Researcher: The target is the bacterial epoxyqueuosine reductase QueH: MISSSSLLLHCCCGPCATASIDRFVQLGYKVVPYFFNPNIEPSDERKRRLDAFLVVCQSKMLTPIVEDHPDYSHKRGQDRCFSCYSVRLERAKLAAQRFGLEFFSTSLLISPYQKHELIKQVGSGLEGFVYEDLRPFYKDSQQQAKELGIYRQKYCACLESLEESKWLAKRKSEMKRQKSGPTEEWVPRWLVK

The starting design is a 63-residue minibinder: MDYYEANEKAIEFAKKNGISVLKALRLVTKLYLKIRKEGDEENMEEYLQELFKYLIKKKKEKQ

A model of the two together, with the target as the first chain:
């Protein structure tokens, strides 16, 4: 028999996990954090996000579940976001089943930069999904991340971040060939090591 | 061996040896964070096997 109070929480990053965990604990759930974050580039960025997530879990005395994912195809625009959310939420449901947890949700719901109606749409088709609008806790999540001294990325992992990463890498290479002059550090931190 | 592979091995180890899966995962996480901080990730598999040997020894001593 699965306890109705247990919830697997998909976490895209350390900062988003901080307040998202707190909110579901406040709602009465026993939270099991779950990290699944495919398509993060470069590989050092993927490691930095994992490390930050593990620190958050340790600070809250929670044991996380982590999972890697093999390649999946990329799409553009709305289809890209739908595919990205679908893969994450479907894997979260499977992980919840593997560990005997009836409910699951996602820390993606804390970000004002995510497509909330699309996440809700995808999740509504998955048994056990709990929707909670976590955006009121976004500022708290950033403050907790700062207090813990963990890595804070500018974007959550999504397919649009991948395209921006490719564009910035190309621009940086072109700038090196054209000039060897002063460096400009406007490149978002999550795109460079 | 990366952290994801270490987690899967720890789950299998814990089930085989009657050790709490969550306890094993917690210890793998502590190990990873320590060796990551020290820059010694290339030896993750060796450290993991040492942790497993320790857990078996410790379980037998508590019986």
């Amino acid at each position: 028999m699965i306890s109705s109070s247990s919830l697997l929480l998909h976490c895209c990053c350390g900062p988003c996990a901080t307040a998202s965990i707190d909110r579901f604990v406040q709602l009465g759930y026993k939270v099991v954090p779950y990290f699944f974050n495919p398509n993060i580039e470069p590989s050092d960025e993927r490691k930095r996000r994992l490390d930050a997530f593990l620190v958050v879990c340790q600070s809250k005395m929670l044991t996380p579940i982590v999972e890697d994912h093999p390649d999946y195809s990329h799409k553009r625009g709305q289809d890209r976001c739908f595919s990205c959310y679908s893969v994450r939420l479907e894997r979260a449901k499977l992980a919840a089943q593997r560990f005997g947890l009836e409910f699951f949700s996602t820390s993606l719901l804390i970000s004002p930069y995510q497509k909330h109606e699309l996440i809700k749409q995808v999740g509504s088709g998955l048994e056990g999904f709990v929707y909670e609008d976590l955006r009121p806790f976004y500022k708290d999540s950033q403050q907790q991340a700062k207090e813990l001294g963990i890595y804070r990325q500018k974007y959550c992992a999504c397919l649009e971040s991948l395209e921006e990463s490719k564009w910035l890498a190309k621009r940086k290479s072109e700038m090196k060939r054209q000039k060897s002059g002063p460096t400009e550090e406007w490149v978002p931190r999550w795109l460079v090591k | 061996m990366d952290y994801y592979e270490a987690n899967e091995k720890a789950i299998e180890f814990a089930k085989k040896n009657g050790i709490s899966v969550l306890k094993a995962l917690r210890l793998v996480t502590k190990l990873y964070l320590k060796i990551r901080k020290e820059g010694d990730e290339e030896n993750m598999e060796e450290y993991l096997q040492e942790l497993f040997k320790y857990l078996i020894k410790k379980k037998k001593e508590k019986q």

Where on the target is the site?

Modeller: It spans the target's helical residues R46, K47, L50, D51, L54, V55, Q58, R98 and F99, strand residues V32, F35 and I65 to E67, and loop residues T63, P64 and D68. Every structure and binding outcome here is computed, not measured. The starting design, which the prediction cannot place reliably, is the first incumbent, the best design so far, on which each step builds.

Researcher: Does Y4G improve binding over the incumbent?

Modeller: No, predicted binding declines, so Y4 stays. Neither version docks convincingly, which leaves no contacts to explain the result. Glycine removes an aromatic side chain and tends to loosen helices, and either could matter in the binder's first helix.

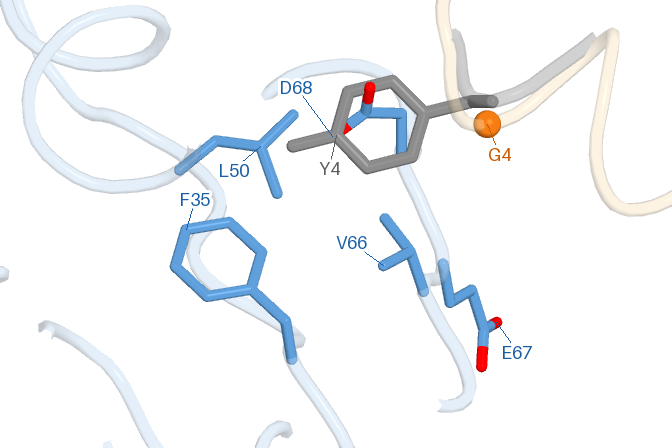
Y4G near target F35, L50, V66, E67 and D68, with the old side chain gray, the new one orange and target residues blue. Throughout, dashed lines are the polar contacts of just the one model drawn; a bond that most other predictions lack is treated as absent in the text.

Researcher: Does R26L leave binding unchanged?

Modeller: Yes, it is predicted to be about the same, and the incumbent stands. The arginine, in the binder's second helix, has no dependable placement, while the leucine rests against target T63. That small nonpolar contact apparently adds little.

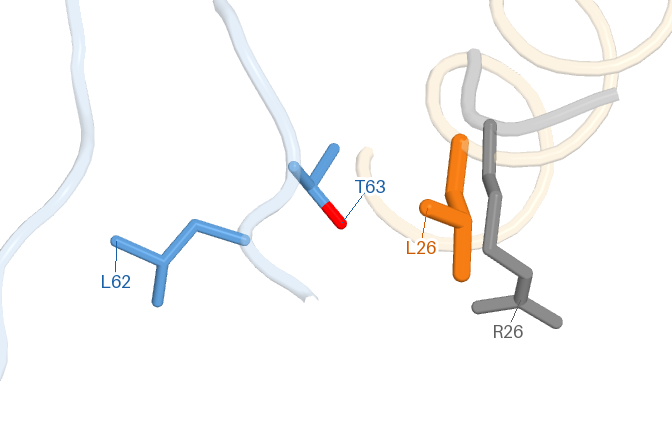
R26L with target L62 and T63.

Researcher: After R36E, does binding go down?

Modeller: Yes, it goes down in the prediction, and R36 is kept. The substitution turns a positive charge on the second helix negative, but with both poses uncertain, no particular contact can be blamed.

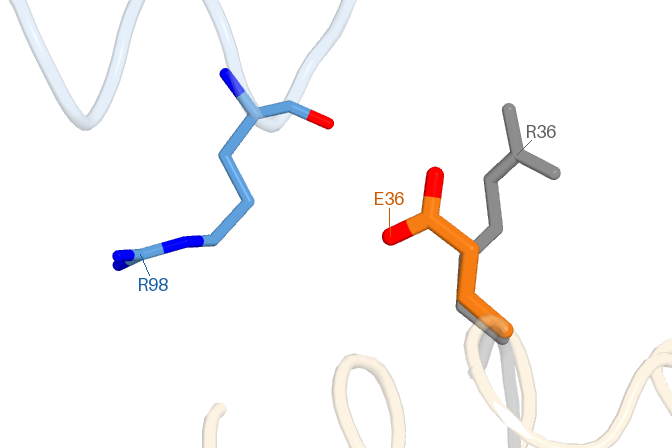
R36E with target R98, the old binder overlaid on the new pose.

Researcher: Is N7H predicted to improve on the incumbent?

Modeller: Yes, it is a large improvement and becomes the incumbent. Where the asparagine has no settled position against the target, H7 on the first helix lies against target I65 and V66 and hydrogen-bonds to the V66 backbone. Histidine offers a flat ring for packing along with nitrogens for hydrogen bonding. That combination plausibly anchors the binder to this strand, which presents both nonpolar side chains and an accessible backbone.

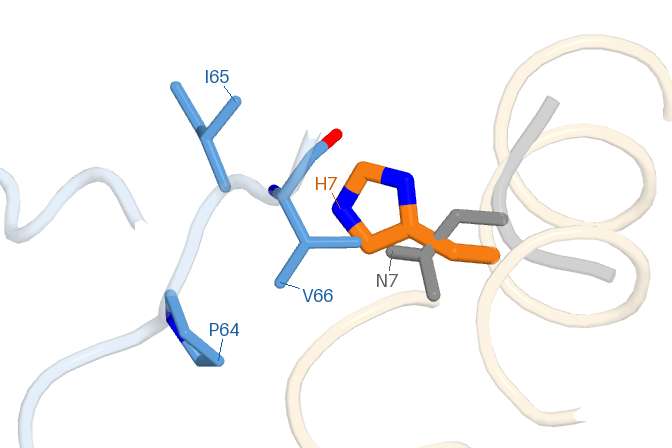
N7H with target P64, I65 and V66.

Researcher: How does E8S/L33F stack up against the incumbent?

Modeller: Far behind it in predicted binding, so it is dropped. On the first helix, E8 forms a salt bridge with target R98, whereas serine makes no lasting contact. On the second, L33 nestles against target L54, V55 and Q58, and phenylalanine loses V55. The pose also shifts, pulling binder Y3 off target L50 and binder L22 off target T63, and separating binder D2 from the like-charged target D68. The lost charge pair or a poorly fitting ring could each be responsible.

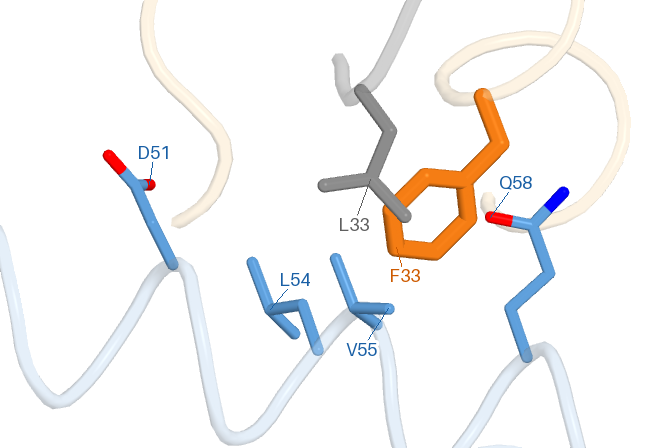
L33F with target D51, L54, V55 and Q58.

Researcher: What happens to binding when the binder carries L25N/E41P?

Modeller: It probably deteriorates sharply, and the incumbent stays. L25 on the second helix leans on target T63, and E41, in a binder loop, pairs with target K47. The variant has no trustworthy pose. Asparagine makes a packing position polar, while proline removes the charge and constrains the loop, so either might do the damage.

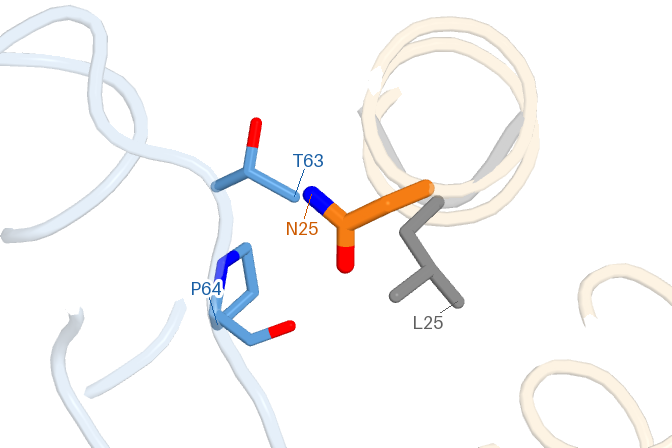
L25N with target T63 and P64, the variant overlaid on the earlier design's pose.

Researcher: Compared with the incumbent, does L25F/R26K improve binding?

Modeller: No, predicted binding declines steeply, and the pair is discarded. In the incumbent, L25 sits against target T63 and R26 only grazes it. With a larger ring at 25 and a different positive side chain at 26, the binder can no longer be placed with confidence. The old contacts do little to explain so large a fall.

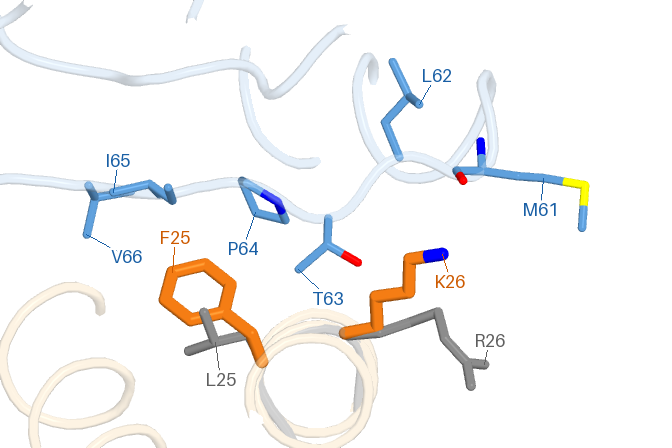
L25F/R26K with target M61 through V66, the variant overlaid on the earlier design's pose.

Researcher: Is binding unchanged by V28D/F52H?

Modeller: No, it is predicted to go down, so neither is adopted. Position 28 on the second helix and position 52 on the third make no persistent target contact, before or after. Both substitutions replace hydrophobic side chains with polar ones, so the cost may lie in the binder's own packing.

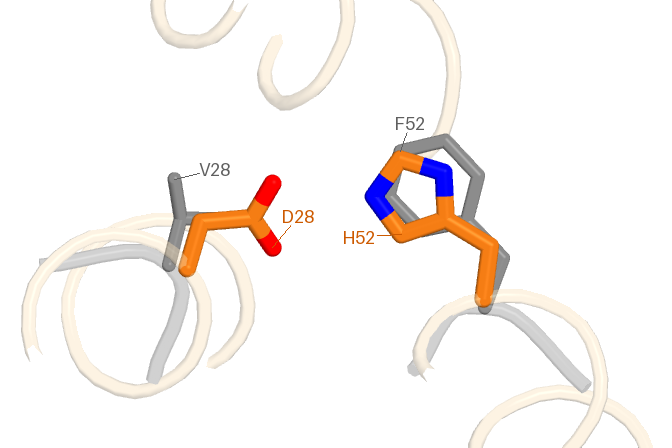
V28D/F52H, with no target residue near enough to draw.

Researcher: Does binding fall with K30R/L33R?

Modeller: Yes, the predicted fall is large, and the incumbent holds. K30, on the second helix, merely brushes target Q58, while L33 covers target L54, V55 and Q58. The variant lacks a reliable pose. A charged arginine seems ill suited to the largely nonpolar patch under position 33, although K30R may contribute.

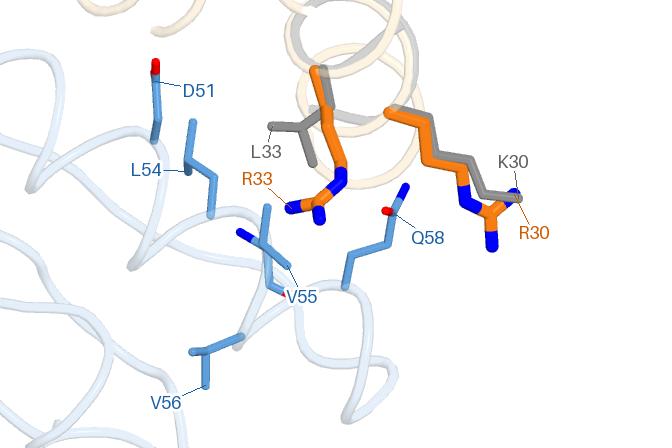
K30R/L33R with target D51, L54, V55, V56 and Q58, the variant overlaid on the earlier design's pose.

Researcher: Would I11E/Y32H be an improvement on the incumbent?

Modeller: No, it is predicted to be a long way backward and is set aside. I11, on the first helix, has only glancing contact with target R98 and F99. Binder Y32, on the second, hydrogen-bonds to target D51 and lies against target L54. No firm pose survives the change. The shorter histidine may be unable to do both of tyrosine's jobs, but this step cannot separate that from the new charge at 11.

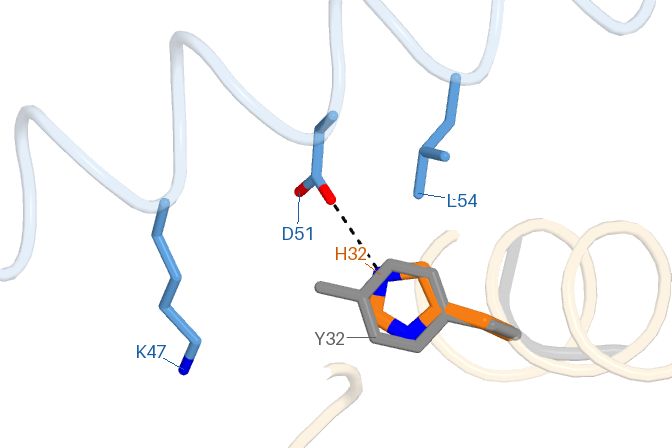
Y32H with target K47, D51 and L54.

Researcher: How does L25F/R36I compare with the incumbent?

Modeller: It comes out far behind in the prediction and is not kept. Besides the contact of L25 with target T63, the incumbent has a salt bridge from R36 to target D51, with the arginine also lying against the like-charged target K47. The variant's placement is uncertain. Isoleucine cannot form that bridge, and losing it could also explain the R36E result, though L25F clouds the comparison.

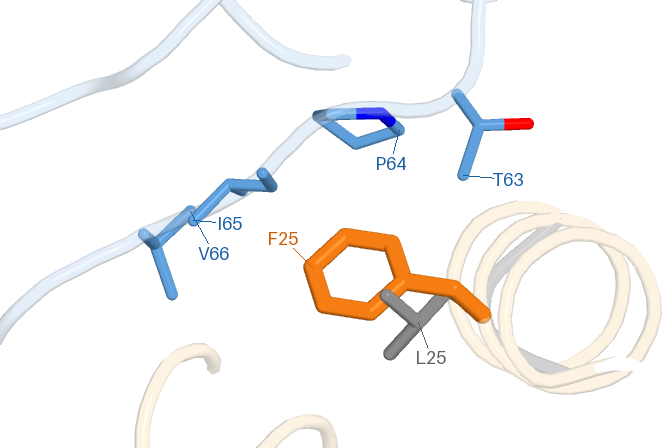
L25F with target T63, P64, I65 and V66, the variant overlaid on the earlier design's pose.

Researcher: What does I11E/L25F do to binding?

Modeller: Binding probably improves greatly, and this becomes the incumbent. Where I11 only skims target R98 and F99, E11 forms a salt bridge with R98. Position 25 trades leucine's contact with target T63 for phenylalanine's packing against target I65 and F99, a hydrophobic surface well suited to a ring. The pose shifts, so binder E8 gives up target R98, binder L22 leaves target T63, and binder D2 moves away from target D68.

Each substitution has appeared in a losing pair. Perhaps their earlier partners were at fault, or perhaps these two need each other to support the new pose. Neither can take the credit alone.

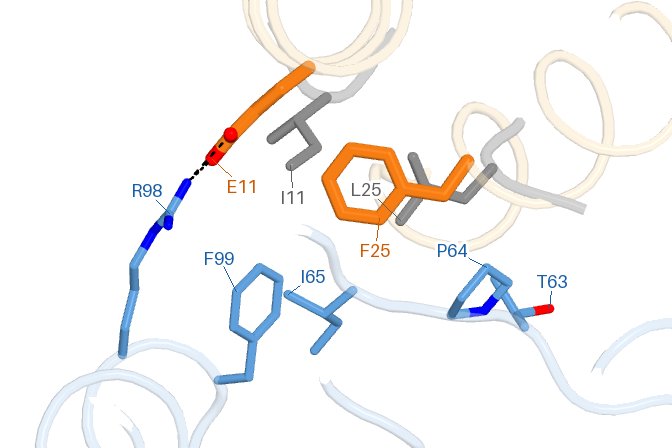
I11E/L25F with target T63, P64, I65, R98 and F99.

Researcher: Does K30I/L33V bind better than the incumbent?

Modeller: No, predicted binding declines heavily, and both original residues stay. I30 loses the lysine's faint touch on target Q58. V33 still meets target L54 and Q58 but, unlike leucine, misses V55. Valine is shorter and less comfortable in a helix, which may matter, though its effect is not isolated.

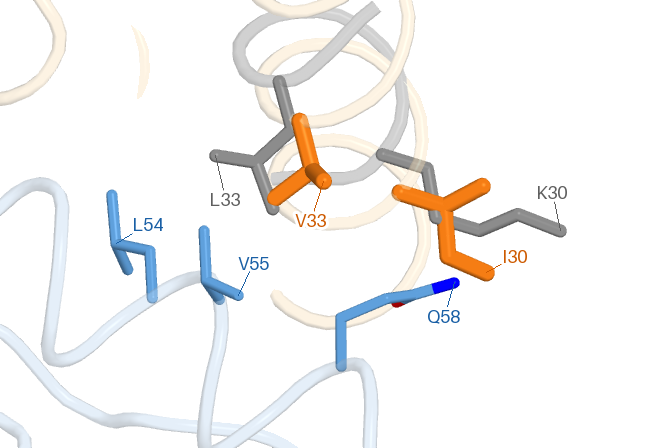
K30I/L33V with target L54, V55 and Q58.

Researcher: Does H7V/L33I leave binding where it is?

Modeller: No, it goes down a long way in the prediction, and the incumbent remains. H7 packs against target I65 and V66 and bonds to the V66 backbone, while L33 lies on target L54, V55 and Q58. The variant has no credible pose. Valine has neither a ring nor a polar side-chain atom, and isoleucine branches closer to the backbone than leucine does, so both anchors may be disturbed.

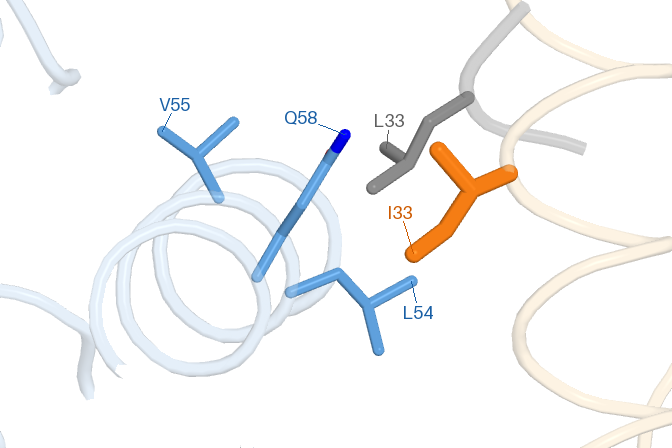
L33I with target L54, V55 and Q58.

Researcher: After L22M/R26G, does binding go down?

Modeller: No, predicted binding goes up instead, making this the incumbent. On the second helix, L22 touches target F99, while the longer, more flexible M22 also reaches target T63 and I65. R26 rests on target T63, and glycine barely meets it. Methionine may fill the hydrophobic patch better, and removing the arginine may give it room, but the two effects cannot be told apart.

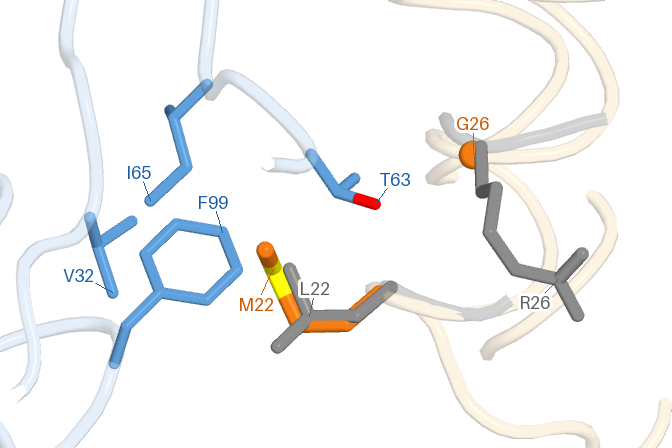
L22M/R26G with target V32, T63, I65 and F99.

Researcher: Which design is best overall?

Modeller: The one carrying N7H/I11E/L22M/L25F/R26G, which has a confidently modelled interface and is predicted to bind far better than the start: MDYYEAHEKAEEFAKKNGISVMKAFGLVTKLYLKIRKEGDEENMEEYLQELFKYLIKKKKEKQ

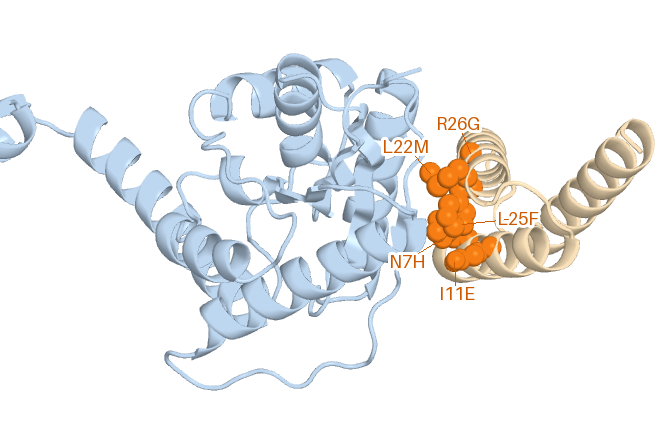
The final complex, with the target pale blue, the binder pale orange and side chains that differ from the start as orange spheres.

Researcher: What does this target want from a binder?

Modeller: The predictions favor two helices that cover its nonpolar patches, flanked by matched charges. On the binder's first helix, they favor histidine at 7, for packing and a hydrogen bond to the target's V66 backbone. That is the only gain traced to a single substitution. Aromatic Y3 and Y4 cover target L50 and V66, and acidic E11 meets target R98.

On the second helix, they favor hydrophobic V21, M22 and F25 around target F99, with M22 and F25 also reaching target I65. Position 26 can do without a large side chain. Further along, binder Y32 hydrogen-bonds to target K47 and D51, and L33 fits against target L54, V55 and Q58. Binder R36 pairs with target D51, and the loop's E41 with target K47.

The predictions disfavor glycine at 4 and glutamate at 36. Other warnings come from paired substitutions and are less certain: avoid replacing H7, Y32 or L33, even with something similar, removing the charges at 36 or 41, or making 25 polar. Binder positions 28 and 52 also seem best left hydrophobic, although neither holds onto the target.